A tryptophan sat on a strand of the target, a DUF6318 domain-containing protein from Cellulomonas, offering its broad ring to a site that mixed nonpolar and charged side chains. Facing it was a 69-residue minibinder made of two helices joined by a loop.

The target sequence: MATPSADGAAAAASYFISLYPYAYATGDTAEWATMSGAQCAFCTRTRDGVSRVHDGDGRVTGGAIDIHEARGTELDAGRWYSAKVIATEAPSTETDASGSRVSASEGGRYAFEVALTYASDGWTVDAVDVNPADAG

The starting binder: MSKKKRRKIKRFLRILKKILPNIGDFLESVEDPRKKGLSPHPFLHAPEDNYQFVYVLLRWAFRAYAKVL

Predicted starting complex, target first:
């Protein structure tokens, strides 16, 4: 039976972050919601944002995530972990139902800091803080 | 002090050490949240994310500390 670990937290965080562009592109938030902690503001705001776009028949394209580094930290063995993920987000565009461009981003390099709880053989994301990571 | 108490204090301090850099980010986001809003969607821009990460880790540190008492 696998034991939760710092590396496991890093993998879970990386997976969760990669769901972000998928959720926006498809409107499918099921796995995002499964991993989202009840009080995670980033998690809820993303789900709400995806719903806003897709319920309005809009579309998001681009935004692919390329993960460069992921490091986990064990804060309390078997229970509380954090992870830092360095990734580049590709440019993206949101269009509305009429096909008009409503927003766009050039993307960027970001550091994601993720708080995770391990319980019942699964990971839950409790908070995500995102900062620019480009120093070189 | 017992071995159990030493281990719990170490866990408490490890959690506190982790959040120190994030406290700076939290204070910056409260004073000027626009400095963090360079995402394709304004939702990554929200100051709640910075404050919540710190708050979650502080809650964990408090729970670890309470078990020592």
């Amino acid at each position: 039976m696998a034991t939760p670990s710092a590396d496991g937290a890093a993998a879970a965080a990386s997976y969760f972050i990669s769901l972000y562009p998928y959720a926006y592109a498809t409107g499918d938030t099921a796995e995002w919601a499964t991993m989202s902690g009840a009080q995670c503001a980033f998690c809820t705001r993303t789900r709400d944002g995806v719903s806003r776009v897709h319920d309005g028949d809009g579309r998001v394209t681009g935004g692919a995530i390329d993960i460069h580094e992921a490091r986990g930290t064990e804060l309390d063995a078997g229970r509380w972990y954090s992870a830092k993920v360095i990734a580049t987000e590709a440019p993206s565009t949101e269009t509305d139902a009429s096909g008009s461009r409503v927003s766009a981003s050039e993307g960027g390099r970001y550091a994601f800091e993720v708080a995770l709880t391990y319980a019942s053989d699964g990971w839950t994301v409790d908070a995500v803080d995102v900062n620019p990571a480009d120093a070189g | 002090m017992s071995k159990k108490k030493r281990r719990k204090i170490k866990r408490f301090l490890r959690i506190l050490k982790k959040i120190l850099p994030n406290i700076g980010d939290f204070l910056e986001s409260v004073e000027d949240p626009r400095k963090k809003g360079l995402s394709p969607h304004p939702f990554l821009h929200a100051p709640e994310d910075n404050y919540q990460f710190v708050y979650v880790l502080l809650r964990w540190a408090f729970r670890a500390y309470a078990k020592v008492l």

That tryptophan was target Trp80. Every substitution was made in the binder and judged against the working design, the best one up to that point. All structures and outcomes here reflect a computed picture of the interface, and none was measured in a laboratory.

## Design 1: W60F

W60F, in the second helix, left predicted binding essentially unchanged. Binder Trp60 had rested against target Leu75, Trp80, Ala115, Leu116 and Asp126. Phenylalanine let go of the leucines but kept the rest, suggesting that a smaller aromatic ring sufficed. The working design retained tryptophan.

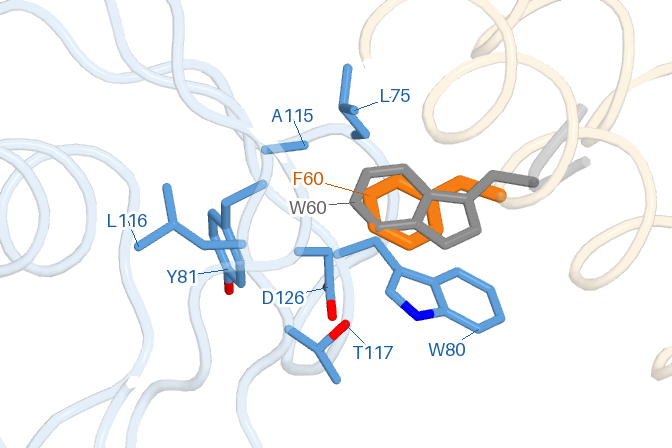
W60F is shown with the old side chain in gray, the new one in orange, and target residues including Leu75, Trp80 and Ala115 in blue. Here and below, any dashes link polar atoms that lie close in one sampled model; the discussion ignores those that don't recur across predictions.

## Design 2: D49P

With D49P in the loop, predicted binding improved. Binder Asp49 had formed a salt bridge with target Arg45 and a hydrogen bond to the backbone of target Phe42, whereas proline found no lasting partner. Elsewhere, binder His41 gained contact with target Tyr110, and binder Phe43 with target Val60. Proline restricts the backbone and may have favored a better loop shape. D49P was carried forward.

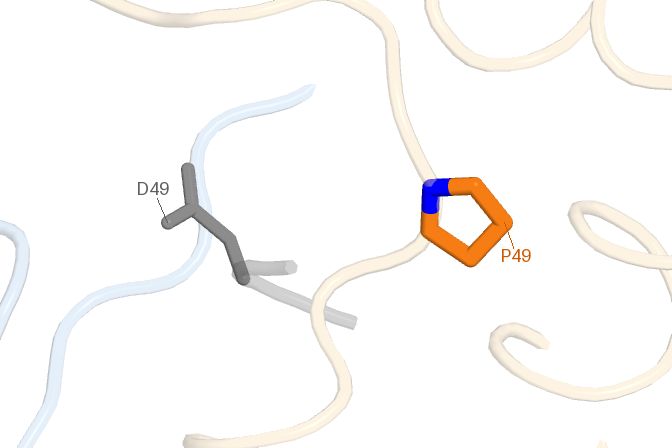
D49P is shown with the old binder laid onto the new pose and no target residue close enough to draw.

## Design 3: P42I

The loop substitution P42I reduced predicted binding. Binder Pro42 had leaned on target Ser105, while isoleucine only grazed target Tyr20, Glu89 and Ser92. Its binder neighbors His41 and Phe43 also lost packing, so the proline may have helped position them.

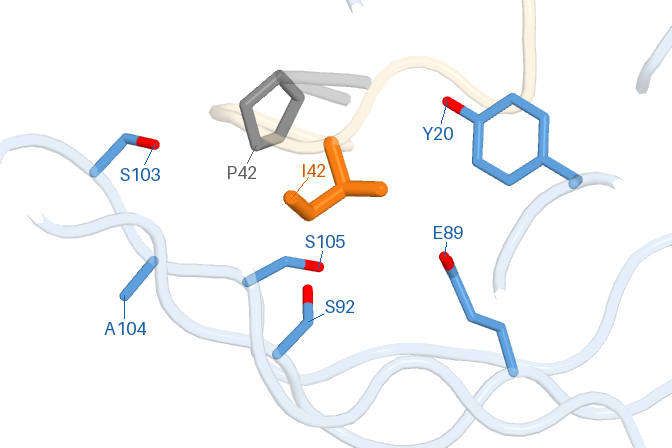
P42I appears with target Tyr20, Glu89, Ser92 and Ser105.

## Design 4: F43L

Predicted binding held about level with F43L. Like binder Phe43, leucine packed against target Tyr20 and Tyr24 and hydrogen-bonded to Tyr20 through its backbone. It missed target Val60 and Glu94, apparently at little cost. Phenylalanine stayed in the loop.

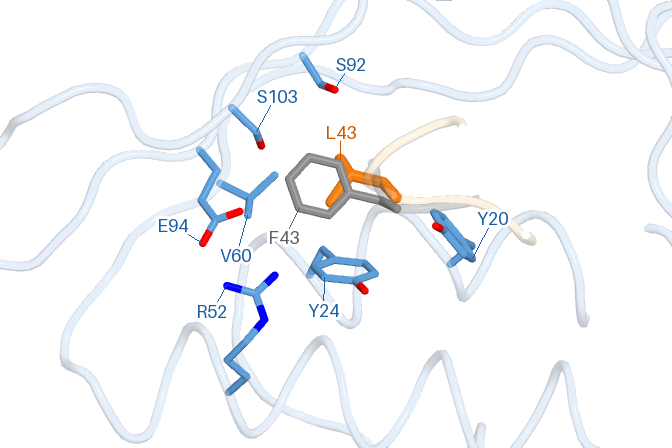
F43L is drawn among target Tyr20, Tyr24, Val60 and Glu94.

## Design 5: P42F

The P42F design was predicted to bind more weakly. Phenylalanine preserved the contact with target Ser105 and added a backbone hydrogen bond to it. However, the binder shifted, and its Lys36 lost polar links to target Asp129, Val130 and Asn131. Both larger replacements had fallen short, consistent with a shaping role for binder Pro42.

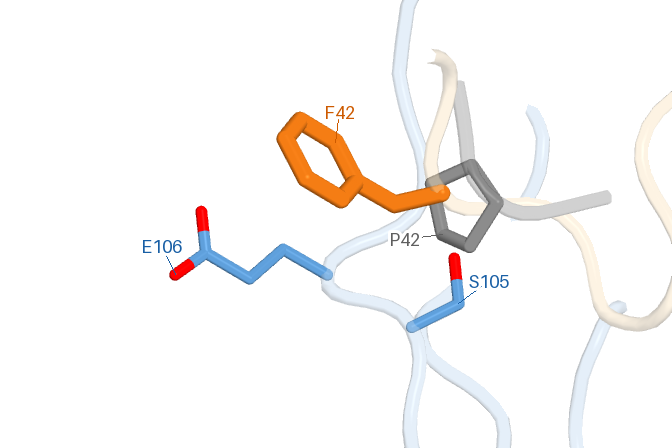
P42F appears beside target Ser105 and Glu106, with the old binder laid onto the new pose.

## Design 6: Q52I

Q52I, early in the second helix, sharply reduced predicted binding. Binder Gln52 had hydrogen-bonded to the target backbone at Gln39 and Ala41. Isoleucine's side chain cannot form such bonds, which probably explains why the binder could no longer be placed reliably.

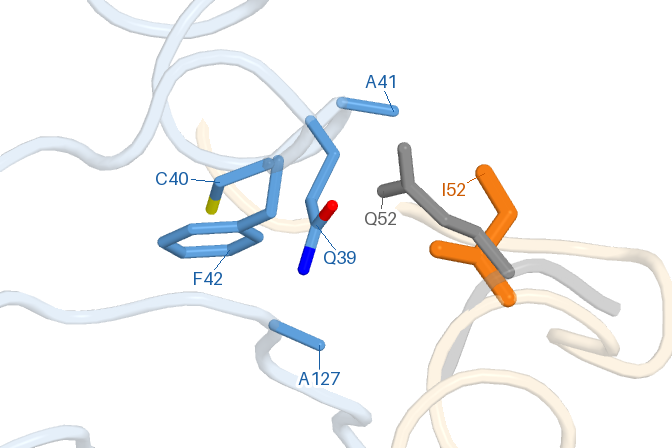
Q52I is shown with target Gln39, Cys40 and Ala41.

## Design 7: H41S/N50G

The loop pair H41S/N50G was predicted to bind far more weakly, and its position on the target became uncertain. Binder His41 had hydrogen-bonded to target Glu89 and Ser105, and binder Asn50 to target Asp129 and the Val128 backbone. Serine's shorter reach or glycine's flexibility could have been responsible, but their effects could not be separated.

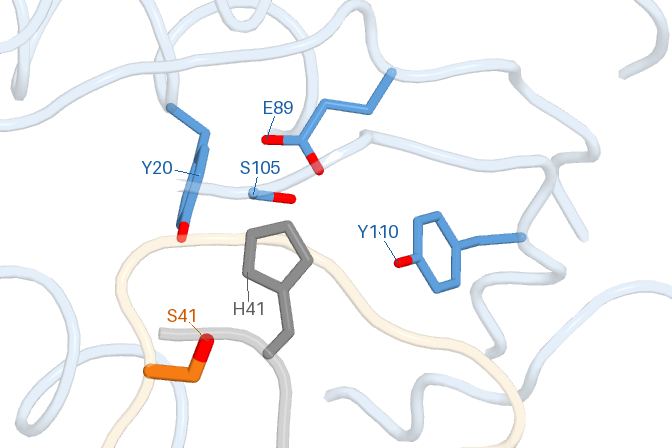
H41S is overlaid on the earlier pose, near target Glu89, Ser105 and Tyr110.

## Design 8: F53R

Predicted binding fell steeply with F53R in the second helix. Binder Phe53 had lain across target Glu113, Val114, Ala127, Val128 and Asp129, and arginine yielded no dependable arrangement. Nearby acids might seem to invite a positive charge, but this patch of strands apparently preferred a nonpolar ring.

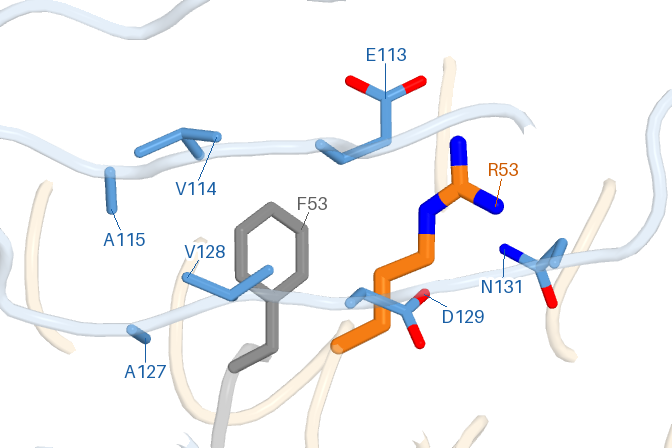
F53R is overlaid on the earlier pose, facing target Glu113, Val114, Ala127 and Asp129.

## Design 9: N22V

N22V, in the first helix, greatly improved predicted binding. Binder Asn22 had hydrogen-bonded to target Glu113, while valine packed against target Thr73. The binder moved, bringing its Ile15 onto target Asp76 and Trp80 and its Phe26 onto target Glu113, although its Lys36 lost the salt bridge to target Asp129. The new packing plausibly outweighed the lost polar contacts, for which water competes. N22V joined the working design.

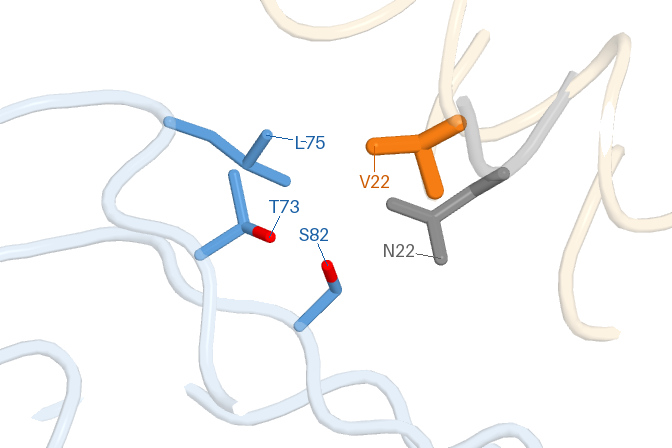
N22V appears with target Thr73, Leu75 and Ser82, the old binder laid onto the new pose.

## Design 10: P49I/Q52N

Together, P49I/Q52N reduced predicted binding. Binder Pro49 had by now settled against target Asp129, which isoleucine merely brushed. Binder Asn52 kept glutamine's hydrogen bonds to the target backbone, but binder Val22 lost touch with target Thr73. Either an altered loop or the shorter amide might have strained the fit.

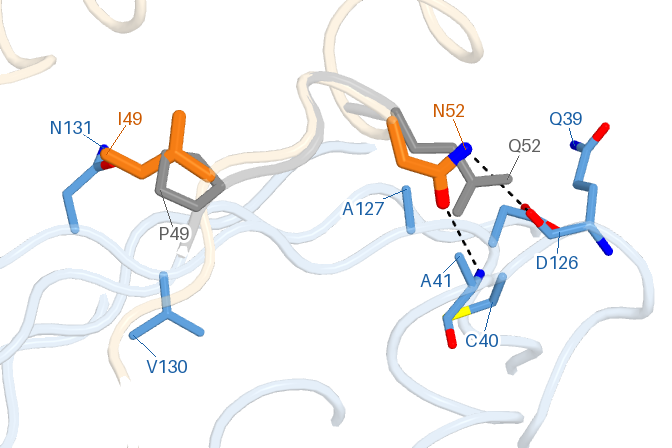
P49I/Q52N is shown with target Gln39, Ala41, Val130 and Asn131.

## Design 11: F53Y

With F53Y, the binder was predicted to bind more weakly. Tyrosine kept phenylalanine's partners, including target Val114, Ala115 and Asp129, so local contacts did not explain the result. Burying a hydroxyl may have been costly, which would fit the larger penalty for arginine here.

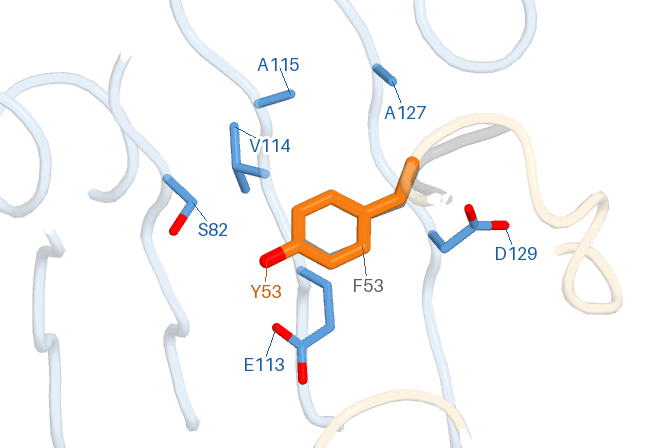
F53Y is drawn against target Ser82, Glu113, Ala115 and Asp129.

## Design 12: P33A/K67E

P33A/K67E, one substitution in each helix, gave a design predicted to bind more tightly. Neither old residue had a steady partner. Binder Ala33 now packed against target Pro132, and binder Glu67 formed a salt bridge with target Arg79. Alanine suits a helix better than proline, and glutamate complements arginine, so either or both could have helped. Both were carried forward.

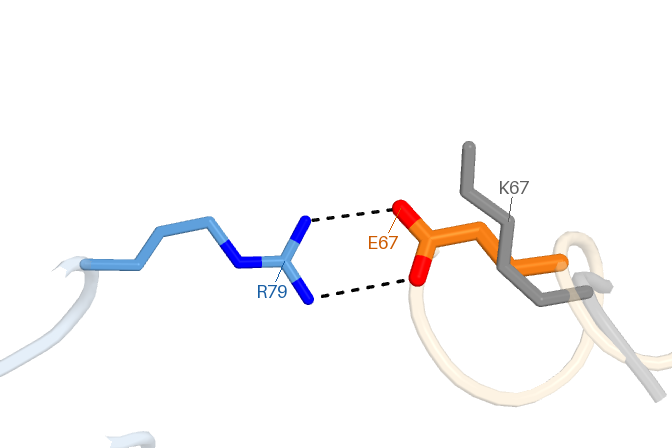
K67E is shown with target Arg79.

## Design 13: I19E/L57E

I19E/L57E, again spanning both helices, greatly reduced predicted binding. Binder Ile19 and Leu57 had both pressed against target Leu75, and with glutamates no credible pose emerged. Charge probably suited this nonpolar patch poorly, or disturbed the binder's own fold, though neither substitution was tested alone.

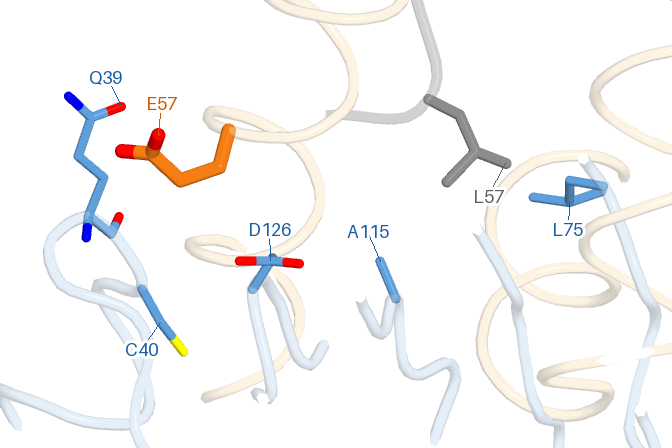
L57E is overlaid on the earlier pose, near target Leu75, Ala115 and Asp126.

## Design 14: F43W

F43W made no clear difference to predicted binding. Tryptophan kept the loop's packing against target Tyr20, Tyr110 and Phe112 and added a hydrogen bond to target Glu89. It gave up the backbone bond to Tyr20 and contact with target Phe42 and Val130. The trade seemed even, and binder Phe43 remained.

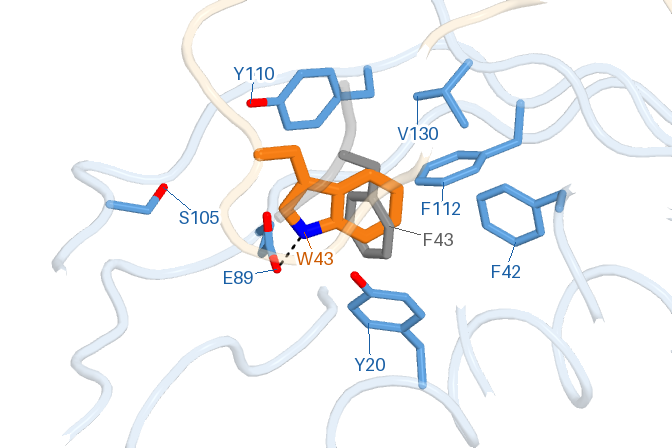
F43W appears among target Tyr20, Glu89, Tyr110 and Phe112.

## Design 15: R63D

After R63D in the second helix, predicted binding was about the same. Binder Arg63 had touched target Trp80 while lying near the like charge of target Arg79. Aspartate kept the packing and removed that pairing, suggesting that any repulsion had been mild. It was not adopted.

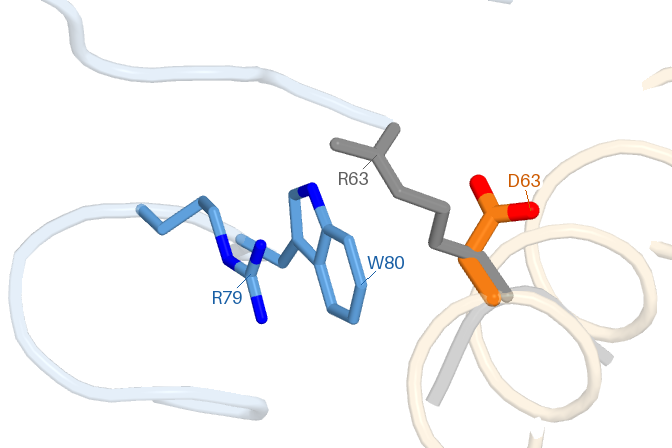
R63D is drawn beside target Arg79 and Trp80.

## Design 16: A46P

The loop substitution A46P left predicted binding effectively unchanged. Alanine and proline each only skimmed target Arg45, so this position probably contributed little. Alanine stayed.

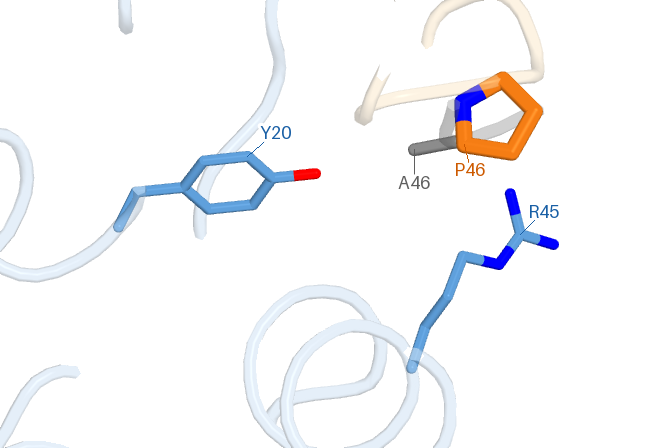
A46P is shown with target Tyr20 and Arg45.

## What the predictions favored

The best design overall carried N22V/P33A/D49P/K67E and was predicted to bind far more tightly than the start.

Its sequence: MSKKKRRKIKRFLRILKKILPVIGDFLESVEDARKKGLSPHPFLHAPEPNYQFVYVLLRWAFRAYAEVL

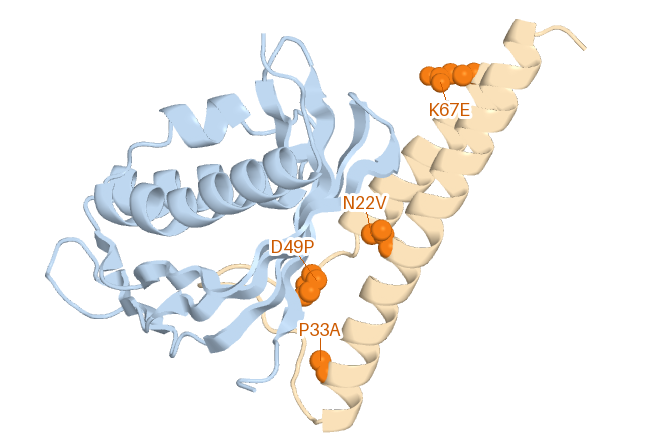
The whole final complex shows the target in pale blue, the binder in pale orange, and side chains that differ from the start as orange spheres.

The predictions favored a binder with Gln52 bonding to the target backbone and a nonpolar Phe53 lying on the strands. Hydrophobic Ile19 and Leu57 covered target Leu75, with Val22 beside them. The binder's loop fared best with prolines at 42 and 49 and with the His41 and Asn50 pair intact. Binder Ala33 and Glu67, facing target Pro132 and Arg79, were favored as a pair.

There was latitude at binder position 60, which accepted either aromatic tried, at 43, which accepted several bulky hydrophobic residues, and at 46 and 63. The changes to avoid, by these predictions, were removing the amide at 52, adding polarity at 53, adding bulk at 42, and placing acids together against target Leu75.